# Nanobody replacements at the surface of a SpoIIAA-like protein

Target, the SpoIIAA-like protein from *Sediminitomix flava*: MMSETMEVLKNKYCSLFHNKETETLDCIWNSQSYYMPEDEFKRFLLQVVDISTQEDANYIFCDNREFLFTMDDHFHQWHDINVAIPLSQNMRKMAFVQSPDFFTQVSVEQIFEEDHGKNMPVRHFEDSEEAKAWLLQN

Starting nanobody, numbered sequentially along the chain: DVQLVESGGGLVQPGGSLRLSCAASESIAGWSALAWYRQGPGEQRELVAVISNGGKKGYADSVKGRFTISRDNAKNMVYLLMSNLRPEDTAVYYCNRFGRGPWGQGTQVTVSS

Computed backbone of the complex, before any changes:
């Protein structure tokens, strides 16, 4: 009956949890993300892609309430090819809880704006419970 | 290919005003963010202002209260109204899809007496 949520990745900036029963990856950022080098962000994102494929995860919940990293133009191209398109092969939905930083949040909204494959709805919420409810509704 | 064309720059005295315009070659209605950047002599390009599709605006501290960004999705235009200009505002100004896609040639703003 009960499925366990396991921490499958942790670094200085975030933790990634997997719930096998709901097929959900939870990415929880902390405020050290303000100081995060771009290379470490890229490395983390590639690990998320790998884990999503290995575990056949269909949903991502990303808690950005403490996420403070802002993306530049070169990052967007890299992300489209290496993250967004590969994720779209398995992901059915992604939900973000919004960053309180205006520039950070606009960067996050922009990153999945291009056509990154097919039928992977991405939504942004102020409330984590609303985000989870939307993510897991059938 | 999307093209962004900046205009409206010029020579202006300190305390003066200018309105910069940016014309996009395609619809901007689906773009979540548009921004103005500037690059002064010998400096790196820096963010000046951002406007979201929902109309929220953000500004660099150096221009807060003096500059206003706006967008007109129907005309595919982005604007930067600059007031109370200072010599340190001298730069080439660029509009951009908040760091995404191509950069235009920019428009020169020179603030000098």
């Amino acid at each position: 009956m009960m499925s366990e949520t396991m921490e499958v990745l942790k670094n200085k900036y975030c933790s990634l949890f997997h719930n096998k029963e709901t097929e959900t990856l939870d990415c929880i950022w902390n405020s050290q993300s303000y100081y995060m080098p771009e290379d470490e962000f890229k490395r983390f994102l590639l690990q998320v892609v790998d884990i999503s494929t290995q575990e056949d995860a269909n949903y991502i919940f990303c808690d950005n309430r403490e996420f403070l990293f802002t993306m530049d133009d070169h990052f967007h191209q890299w992300h489209d090819i290496n993250v967004a398109i590969p994720l779209s092969q398995n992901m059915r939905k992604m939900a973000f809880v919004q960053s309180p930083d205006f520039f950070t949040q606009v960067s996050v909204e922009q990153i999945f704006e291009e056509d990154h494959g097919k039928n992977m709805p991405v939504r942004h919420f102020e409330d984590s419970e609303e985000a989870k409810a939307w993510l897991l509704q059938n | 290919d999307v093209q962004l064309v900046e205009s409206g720059g010029g020579l202006v005295q300190p305390g003066g005003s200018l309105r910069l315009s940016c014309a996009a070659s395609e619809s901007i209605a689906g773009w979540s963010a548009l921004a103005w950047y500037r690059q002064g002599p010998g400096e790196q390009r820096e963010l000046v202002a951002v406007i979201s599709n929902g109309g929220k605006k953000g500004y660099a501290d150096s221009v807060k209260g003096r500059f206003t960004i706006s967008r007109d999705n129907a005309k595919n235009m982005v604007y930067l109204l600059m007031s109370n200009l200072r010599p340190e505002d001298t730069a080439v100004y660029y509009c951009n899809r908040f760091g995404r896609g191509p950069w235009g040639q920019g428009t020169q703003v020179t603030v000098s007496s």

None of these binders was made or assayed, so all structures and effects on binding are computed predictions.

## The CDR2 and CDR3 loops

The first step put arginine in place of Tyr59 in CDR2 and glutamine in place of Gly99 in CDR3. Predicted affinity fell. Tyr59 had grazed target Phe103, whereas arginine held no steady contact. Gln99 hydrogen-bonded to target Ser107, and binder Phe98 gained contacts, but binder Arg97 and Arg100 lost some of their hold on target Gln110. Neither replacement could be blamed individually, and the starting design remained the baseline.

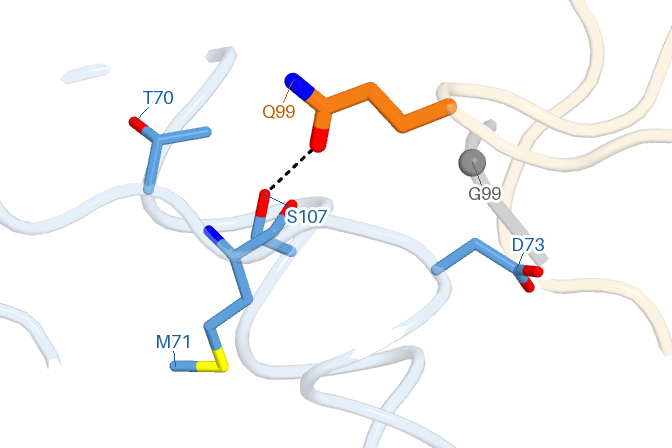
Glutamine (orange) in place of Gly99 (gray), with target Met71, Asp73 and Ser107 in blue. The close-ups each come from a single predicted structure, whose polar contacts are dashed; the text follows the consensus of the predictions, so the two can differ.

Tyrosine in place of Arg100 in CDR3 left predicted affinity about the same. Arginine had packed against target His76, Gln110 and Glu114, with a salt bridge to Asp80 and a hydrogen bond to the Gln110 backbone. Tyrosine lost Gln110 but kept the other packing and hydrogen-bonded to Asp80, suggesting that a positive charge was dispensable here. The baseline was unchanged.

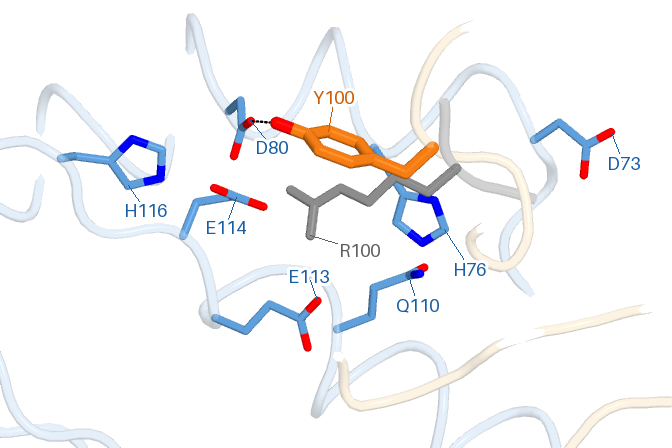
Tyrosine in place of Arg100, with target His76, Asp80, Gln110 and Glu114.

With threonine in place of Lys57 in CDR2 and asparagine in place of Phe98 in CDR3, the design was predicted to bind far worse. No reliable complex emerged, and the pair was dropped. Lys57 had only brushed target Phe102, while Phe98 had lain against Val106, Ser107 and Gln110 on a target helix. A small amide would probably cover that surface poorly, although the two effects were not separated.

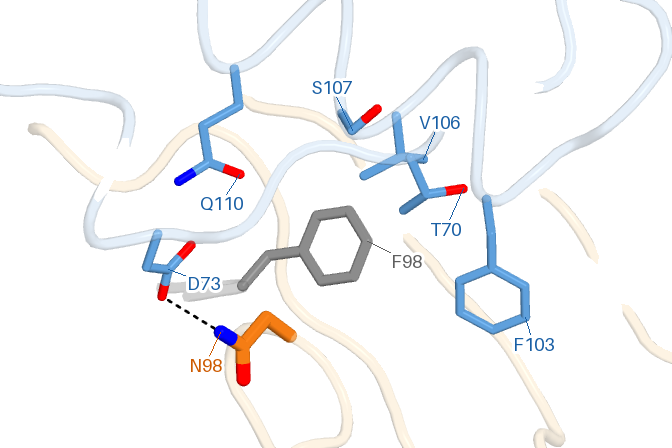
Asparagine in place of Phe98, with target Val106, Ser107 and Gln110.

Threonine in place of Gly58 in CDR2 was predicted to impair binding severely. The binding orientation became uncertain, and glycine was retained. Its faint contact with target Phe102 and Phe103 did not explain the loss; a branched side chain may have crowded those rings or strained the loop.

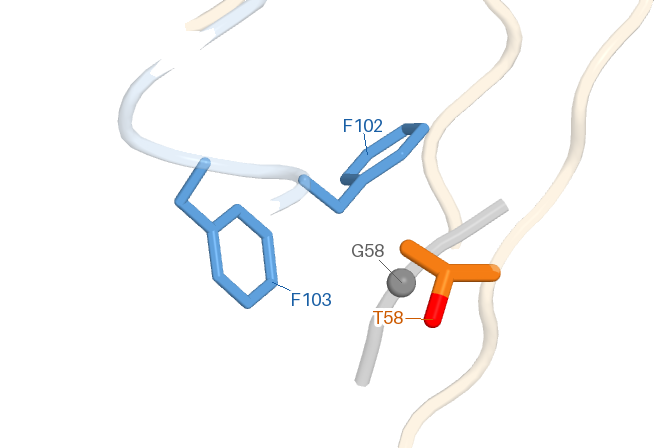
Threonine in place of Gly58, with target Phe102 and Phe103.

## Around target His76, Ser107 and Glu113

Predicted affinity fell sharply with glutamate in place of Arg100 in CDR3. The variant had no dependable placement and was discarded. Arginine had bridged to target Asp80 and rested against Glu114. Since neutral tyrosine had been tolerated, repulsion from these carboxylates was a likelier cause than the missing salt bridge.

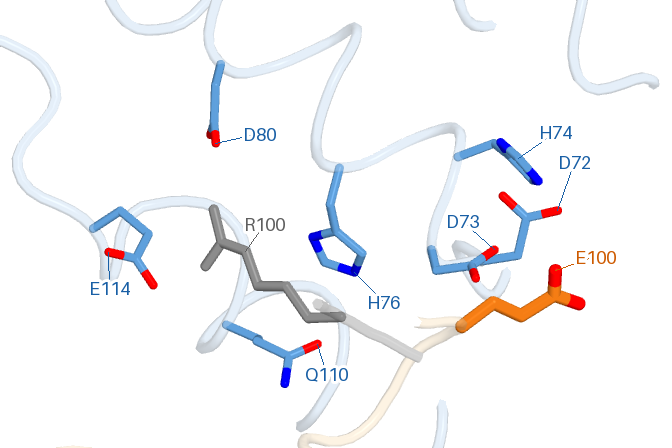
Glutamate in place of Arg100, overlaid on the earlier pose beside target His76, Asp80 and Glu114.

The next step combined aspartate in place of Ser32 in CDR1 with tyrosine in place of Arg100. The modelled interface deteriorated greatly, leaving no trustworthy pose, and the baseline stood. Ser32 had hydrogen-bonded to target Glu113 through both backbone and side chain. Because the tyrosine alone had made little difference, suspicion fell on the aspartate, which would set one negative charge against another.

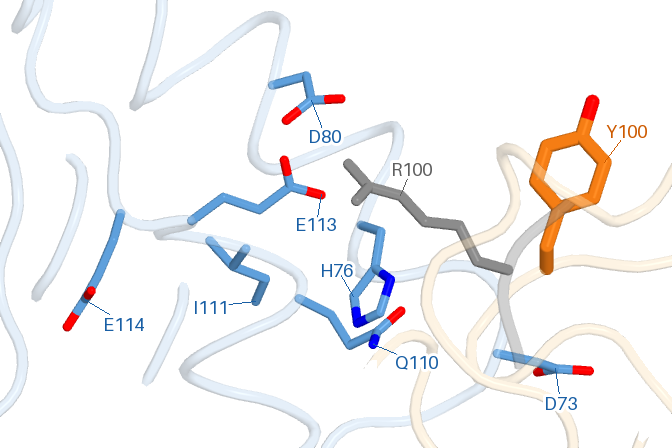
Tyrosine in place of Arg100, with target His76, Asp80, Glu113 and Glu114.

Leucine in place of Gly99 in CDR3 produced no appreciable change in predicted binding. Glycine had scarcely reached target Asp73, whereas leucine packed against Met71, Asp72, Asp73 and Ser107. Meanwhile, a backbone hydrogen bond to target Gln110 passed from binder Arg97 to Phe98, which lost its packing on that residue. Gains and losses may have cancelled, and the replacement was not adopted at this step.

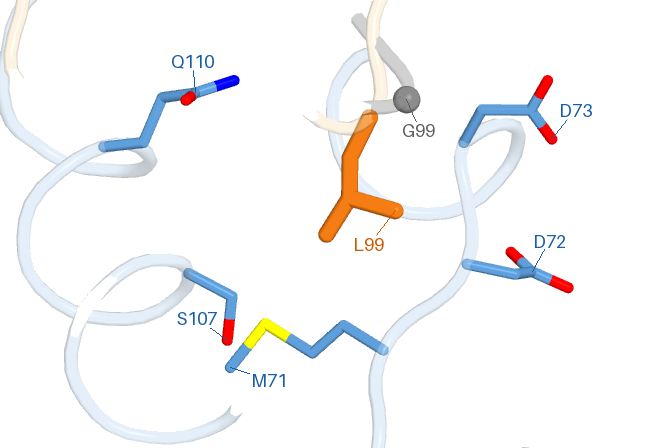
Leucine in place of Gly99, with target Met71, Asp72, Asp73 and Ser107.

## The target helix from Phe102 to Glu113

With lysine in place of Ser52 in CDR2, predicted affinity held roughly level. Serine had lightly touched target Phe102 and Val106. Lysine packed on both, hydrogen-bonded to Gln105 and formed a salt bridge with Glu109, while binder Val50 also reached Val106. The cost of ordering and desolvating a flexible, charged side chain may have offset these additions. Serine stayed in the baseline.

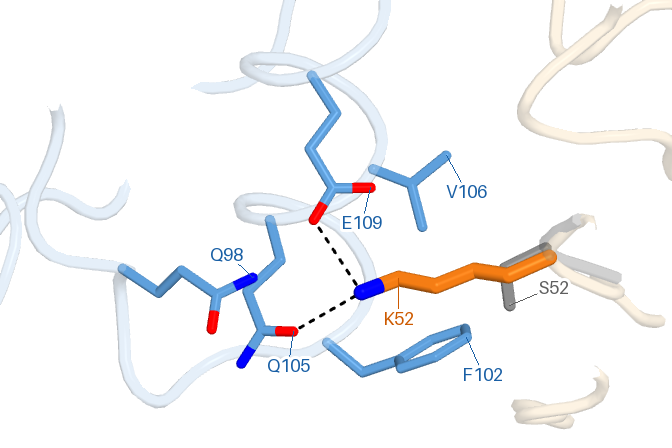
Lysine in place of Ser52, with target Phe102, Gln105, Val106 and Glu109.

Glutamate in place of Val50 in CDR2, together with leucine in place of Phe98 and lysine in place of Gly99 in CDR3, was predicted to impair binding greatly. The complex could not be modelled with confidence, and the set was rejected. Val50 had packed on target Phe102 and Phe103, an unpromising environment for a carboxylate. Shrinking Phe98 against the helix or adding charge at position 99 could also have contributed.

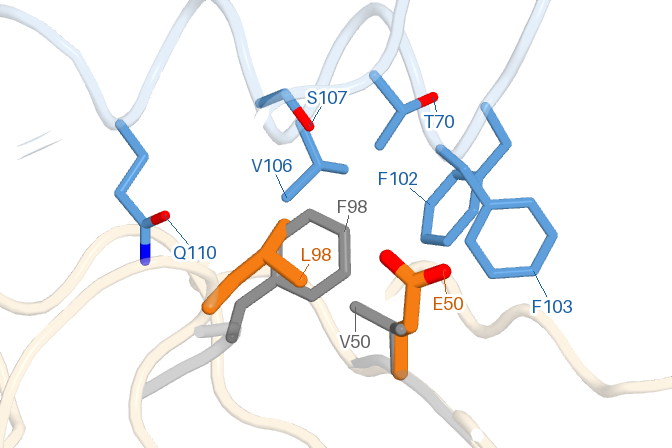
Leucine in place of Phe98 and glutamate in place of Val50, overlaid on the earlier pose with target Phe102, Phe103, Val106 and Gln110.

A design with arginine in place of Ser32 in CDR1 and isoleucine in place of Phe98 in CDR3 was predicted to bind much worse. It lacked a convincing pose and was set aside. Arginine could in principle pair with target Glu113, the serine's partner, while isoleucine would offer the helix a less flat surface than phenylalanine. Which replacement did the damage remained unresolved.

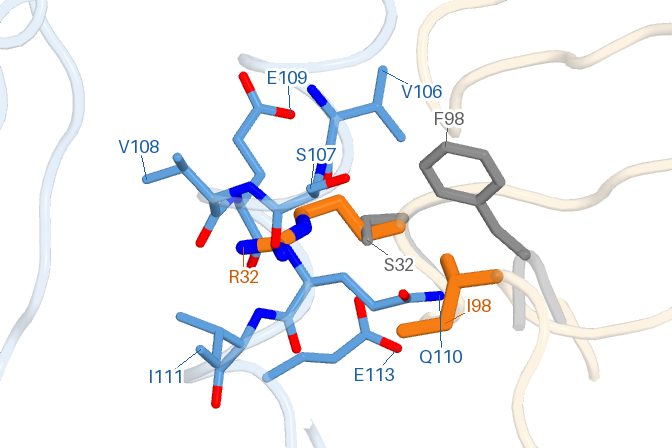
Arginine in place of Ser32 and isoleucine in place of Phe98, overlaid on the earlier pose with target Val106, Gln110 and Glu113.

## CDR2 and the target loop around Asp73

The next step introduced arginine in place of Lys56 in CDR2, with leucine in place of Gly99 and tyrosine in place of Arg100 in CDR3. The modelled interface improved, and this design became the baseline. Arg56 kept the lysine's packing on target Phe102 and added a salt bridge to Glu109. Leu99 packed on target Met71 and Ser107. Tyr100 gave up the arginine's salt bridge to target Asp80, but packed and hydrogen-bonded with His76 and paired backbone to backbone with Asp73.

Elsewhere, binder framework Arg45 bridged to target Asp73, and the binder's Ala33 backbone bonded to Gln110, although Ser32, Arg97 and Phe98 each lost a contact. Both CDR3 replacements had been neutral alone, so the gain could have come from Arg56 or from the combination.

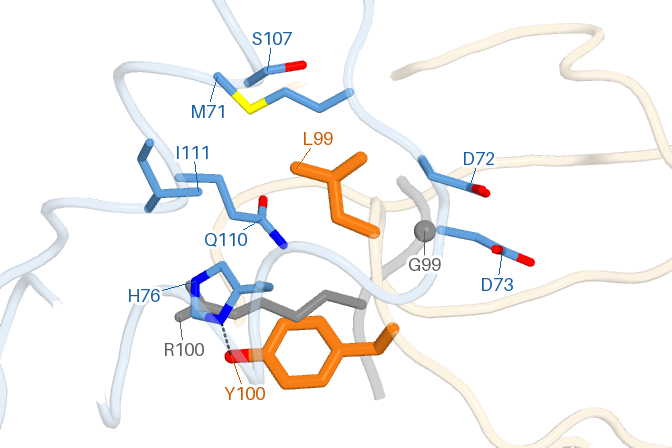
Tyrosine in place of Arg100 and leucine in place of Gly99, with target Met71, Asp73, His76 and Ser107.

With arginine in place of Gly58 in CDR2, phenylalanine in place of Leu99 and lysine in place of Tyr100 in CDR3, predicted affinity fell steeply. No credible arrangement was found, and the baseline was kept. The replacements disturbed the residues lying against target Met71, Ser107 and His76, and put bulk beside Phe102 and Phe103. The result echoed that of threonine at binder position 58 without isolating a cause.

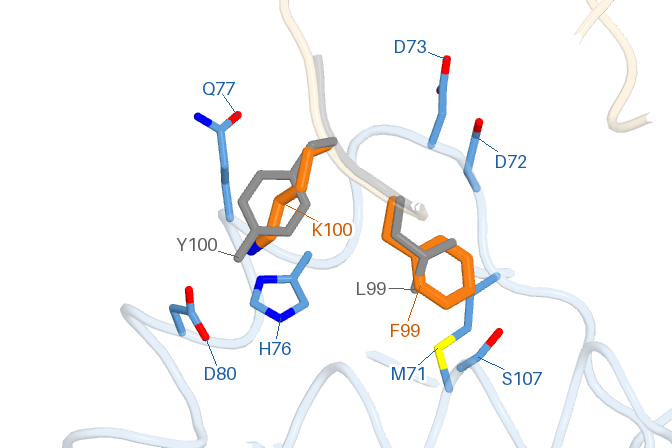
Phenylalanine in place of Leu99 and lysine in place of Tyr100, overlaid on the earlier pose with target Met71, Asp73, His76 and Ser107.

## The binder loops along the helix face

Asparagine in place of Ser32 in CDR1 was predicted to improve binding. In the baseline, serine had packed and hydrogen-bonded with target Gln110 and Glu113. Asparagine kept a hydrogen bond to Gln110 and bonded to Glu113 through its backbone, while binder Leu99 gained a backbone pairing with target Phe75. The neutral amide may have seated the loops better without bringing a negative charge to Glu113. It was carried forward.

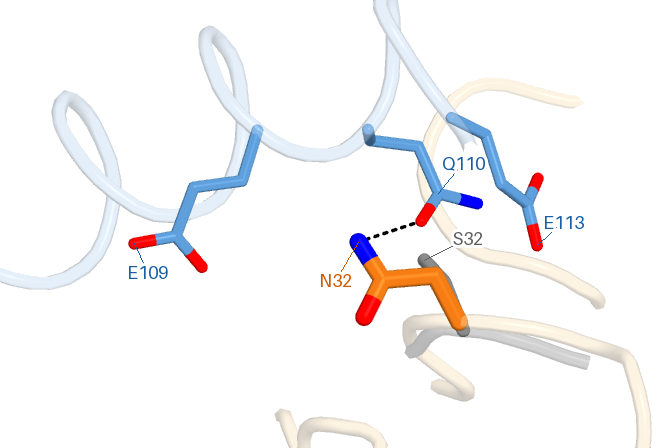
Asparagine in place of Ser32, with target Glu109, Gln110 and Glu113.

Predicted affinity rose with threonine in place of Ser52 in CDR2, which joined the baseline. Serine had by then no persistent target contact, whereas threonine packed on Val106. Lysine had also reached that target residue without benefit, so the advantage plausibly lay in making the contact with a compact, uncharged side chain.

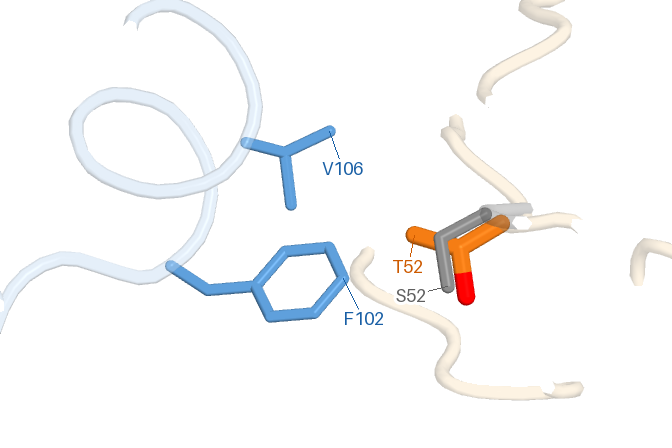
Threonine in place of Ser52, with target Phe102 and Val106.

Glycine in place of Phe98 in CDR3 made the modelled interface deteriorate markedly. The packing on target Val106, Ser107 and Gln110 shrank to a slight touch on Gln110. Binder Thr52 also lost target Val106, and the backbone bonds from binder Ala33 to Gln110 and from Leu99 to His76 disappeared. New contacts nearby did not compensate. This lone replacement suggested that the ring both covered the helix and supported its neighbours, and Phe98 was retained.

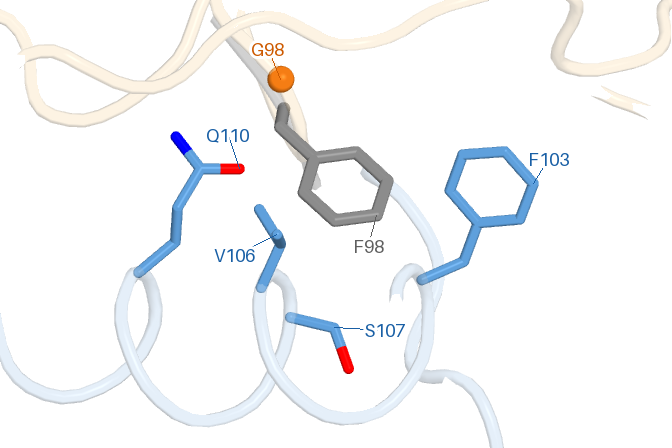
Glycine in place of Phe98, with target Val106, Ser107 and Gln110.

Glycine in place of Lys57 in CDR2, with serine in place of Phe98 and isoleucine in place of Tyr100 in CDR3, gave a design predicted to bind far worse. Its pose was unreliable, and it was not kept. Serine removed the ring from the target helix, and isoleucine could not reproduce tyrosine's side-chain hydrogen bonding at target His76. The loss of Phe98 might have sufficed, but the contributions were not separable.

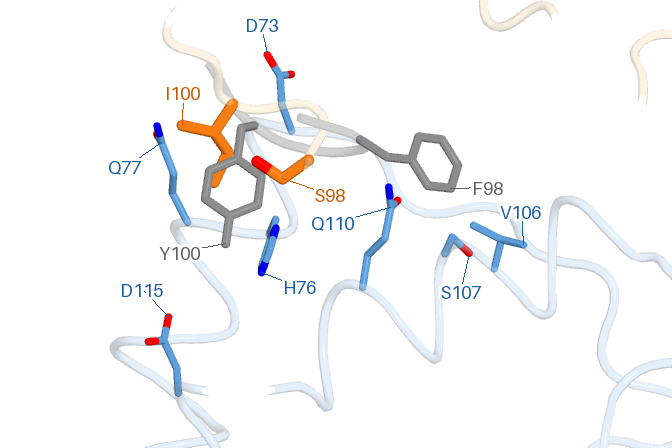
Isoleucine in place of Tyr100 and serine in place of Phe98, with target His76, Val106, Ser107 and Gln110.

Lysine in place of Val50 in CDR2 lowered predicted affinity drastically. The nanobody had no well-defined position on the target, and valine stayed. It had packed against target Phe102 and Phe103. Together with the earlier glutamate-containing variant, this suggested that the aromatic patch disfavored charge of either sign at position 50.

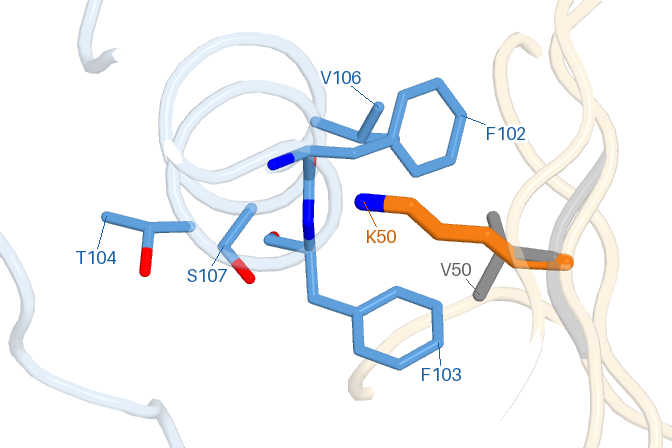
Lysine in place of Val50, overlaid on the earlier pose with target Phe102, Phe103 and Val106.

With tyrosine in place of Asn32 in CDR1 and arginine in place of Pro102 in CDR3, predicted affinity rose, and both were adopted. In this baseline, asparagine had packed on target Glu113. Tyrosine spread across Glu109, Gln110, Glu113 and Glu114, hydrogen-bonding to Glu109 and, through its backbone, to Glu114. Proline had grazed target His74, and Arg102 made no lasting contact.

Binder Tyr37 gained packing on target Asp73, binder Arg97 bridged to Glu114, and binder Val50 shifted from Phe102 to Val106, while binder Phe98 and Trp103 lost hydrogen bonds. The contacts pointed toward Tyr32, but an effect of Arg102 on charge or loop shape could not be excluded.

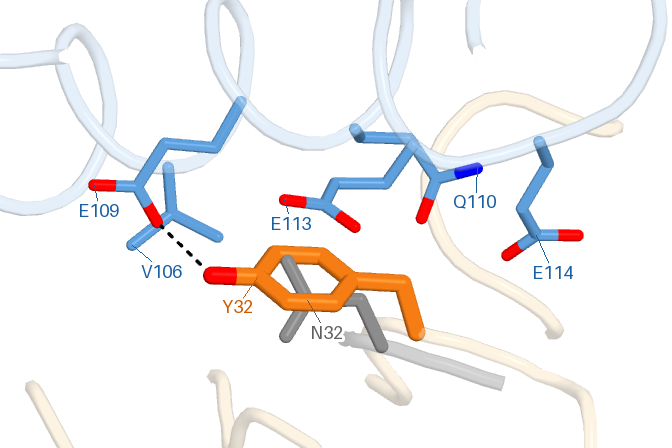
Tyrosine in place of Asn32, with target Glu109, Gln110, Glu113 and Glu114.

## The complete interface

The best design carried Tyr32, Thr52, Arg56, Leu99, Tyr100 and Arg102. It was predicted to bind far better than the starting nanobody, with a confidently modelled interface.

Its sequence was: DVQLVESGGGLVQPGGSLRLSCAASESIAGWYALAWYRQGPGEQRELVAVITNGGRKGYADSVKGRFTISRDNAKNMVYLLMSNLRPEDTAVYYCNRFLYGRWGQGTQVTVSS

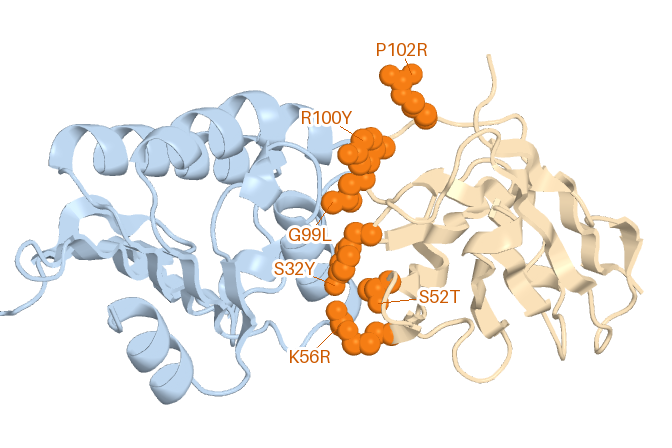
The final complex, with the target in pale blue, the binder in pale orange and the side chains that differ from the start as orange spheres.

## What the predictions favored

Along the target helix, the predictions favored an uncharged core: binder Phe98 over Val106, Ser107 and Gln110, Leu47 and Val50 against Phe103, and a compact Thr52 against Val106. Around it, they favored partners for the target's acidic residues, with binder Arg56 at Glu109, Arg97 at Glu114 and Arg45 at Asp73. Position 32 suited a neutral hydrogen-bonding side chain, with tyrosine covering the widest stretch of helix. At the target loop, binder Leu99 and Tyr100 packed on Met71 and His76, and the CDR3 backbone paired with Asp73, Phe75 and His76. Arg56, Leu99, Tyr100 and Tyr32 were favored only in combinations.

The predictions argued against removing the ring at binder position 98, placing charge at 50, enlarging Gly58, or putting an acidic residue at 100 and probably at 32. Added contacts alone did not ensure higher predicted affinity.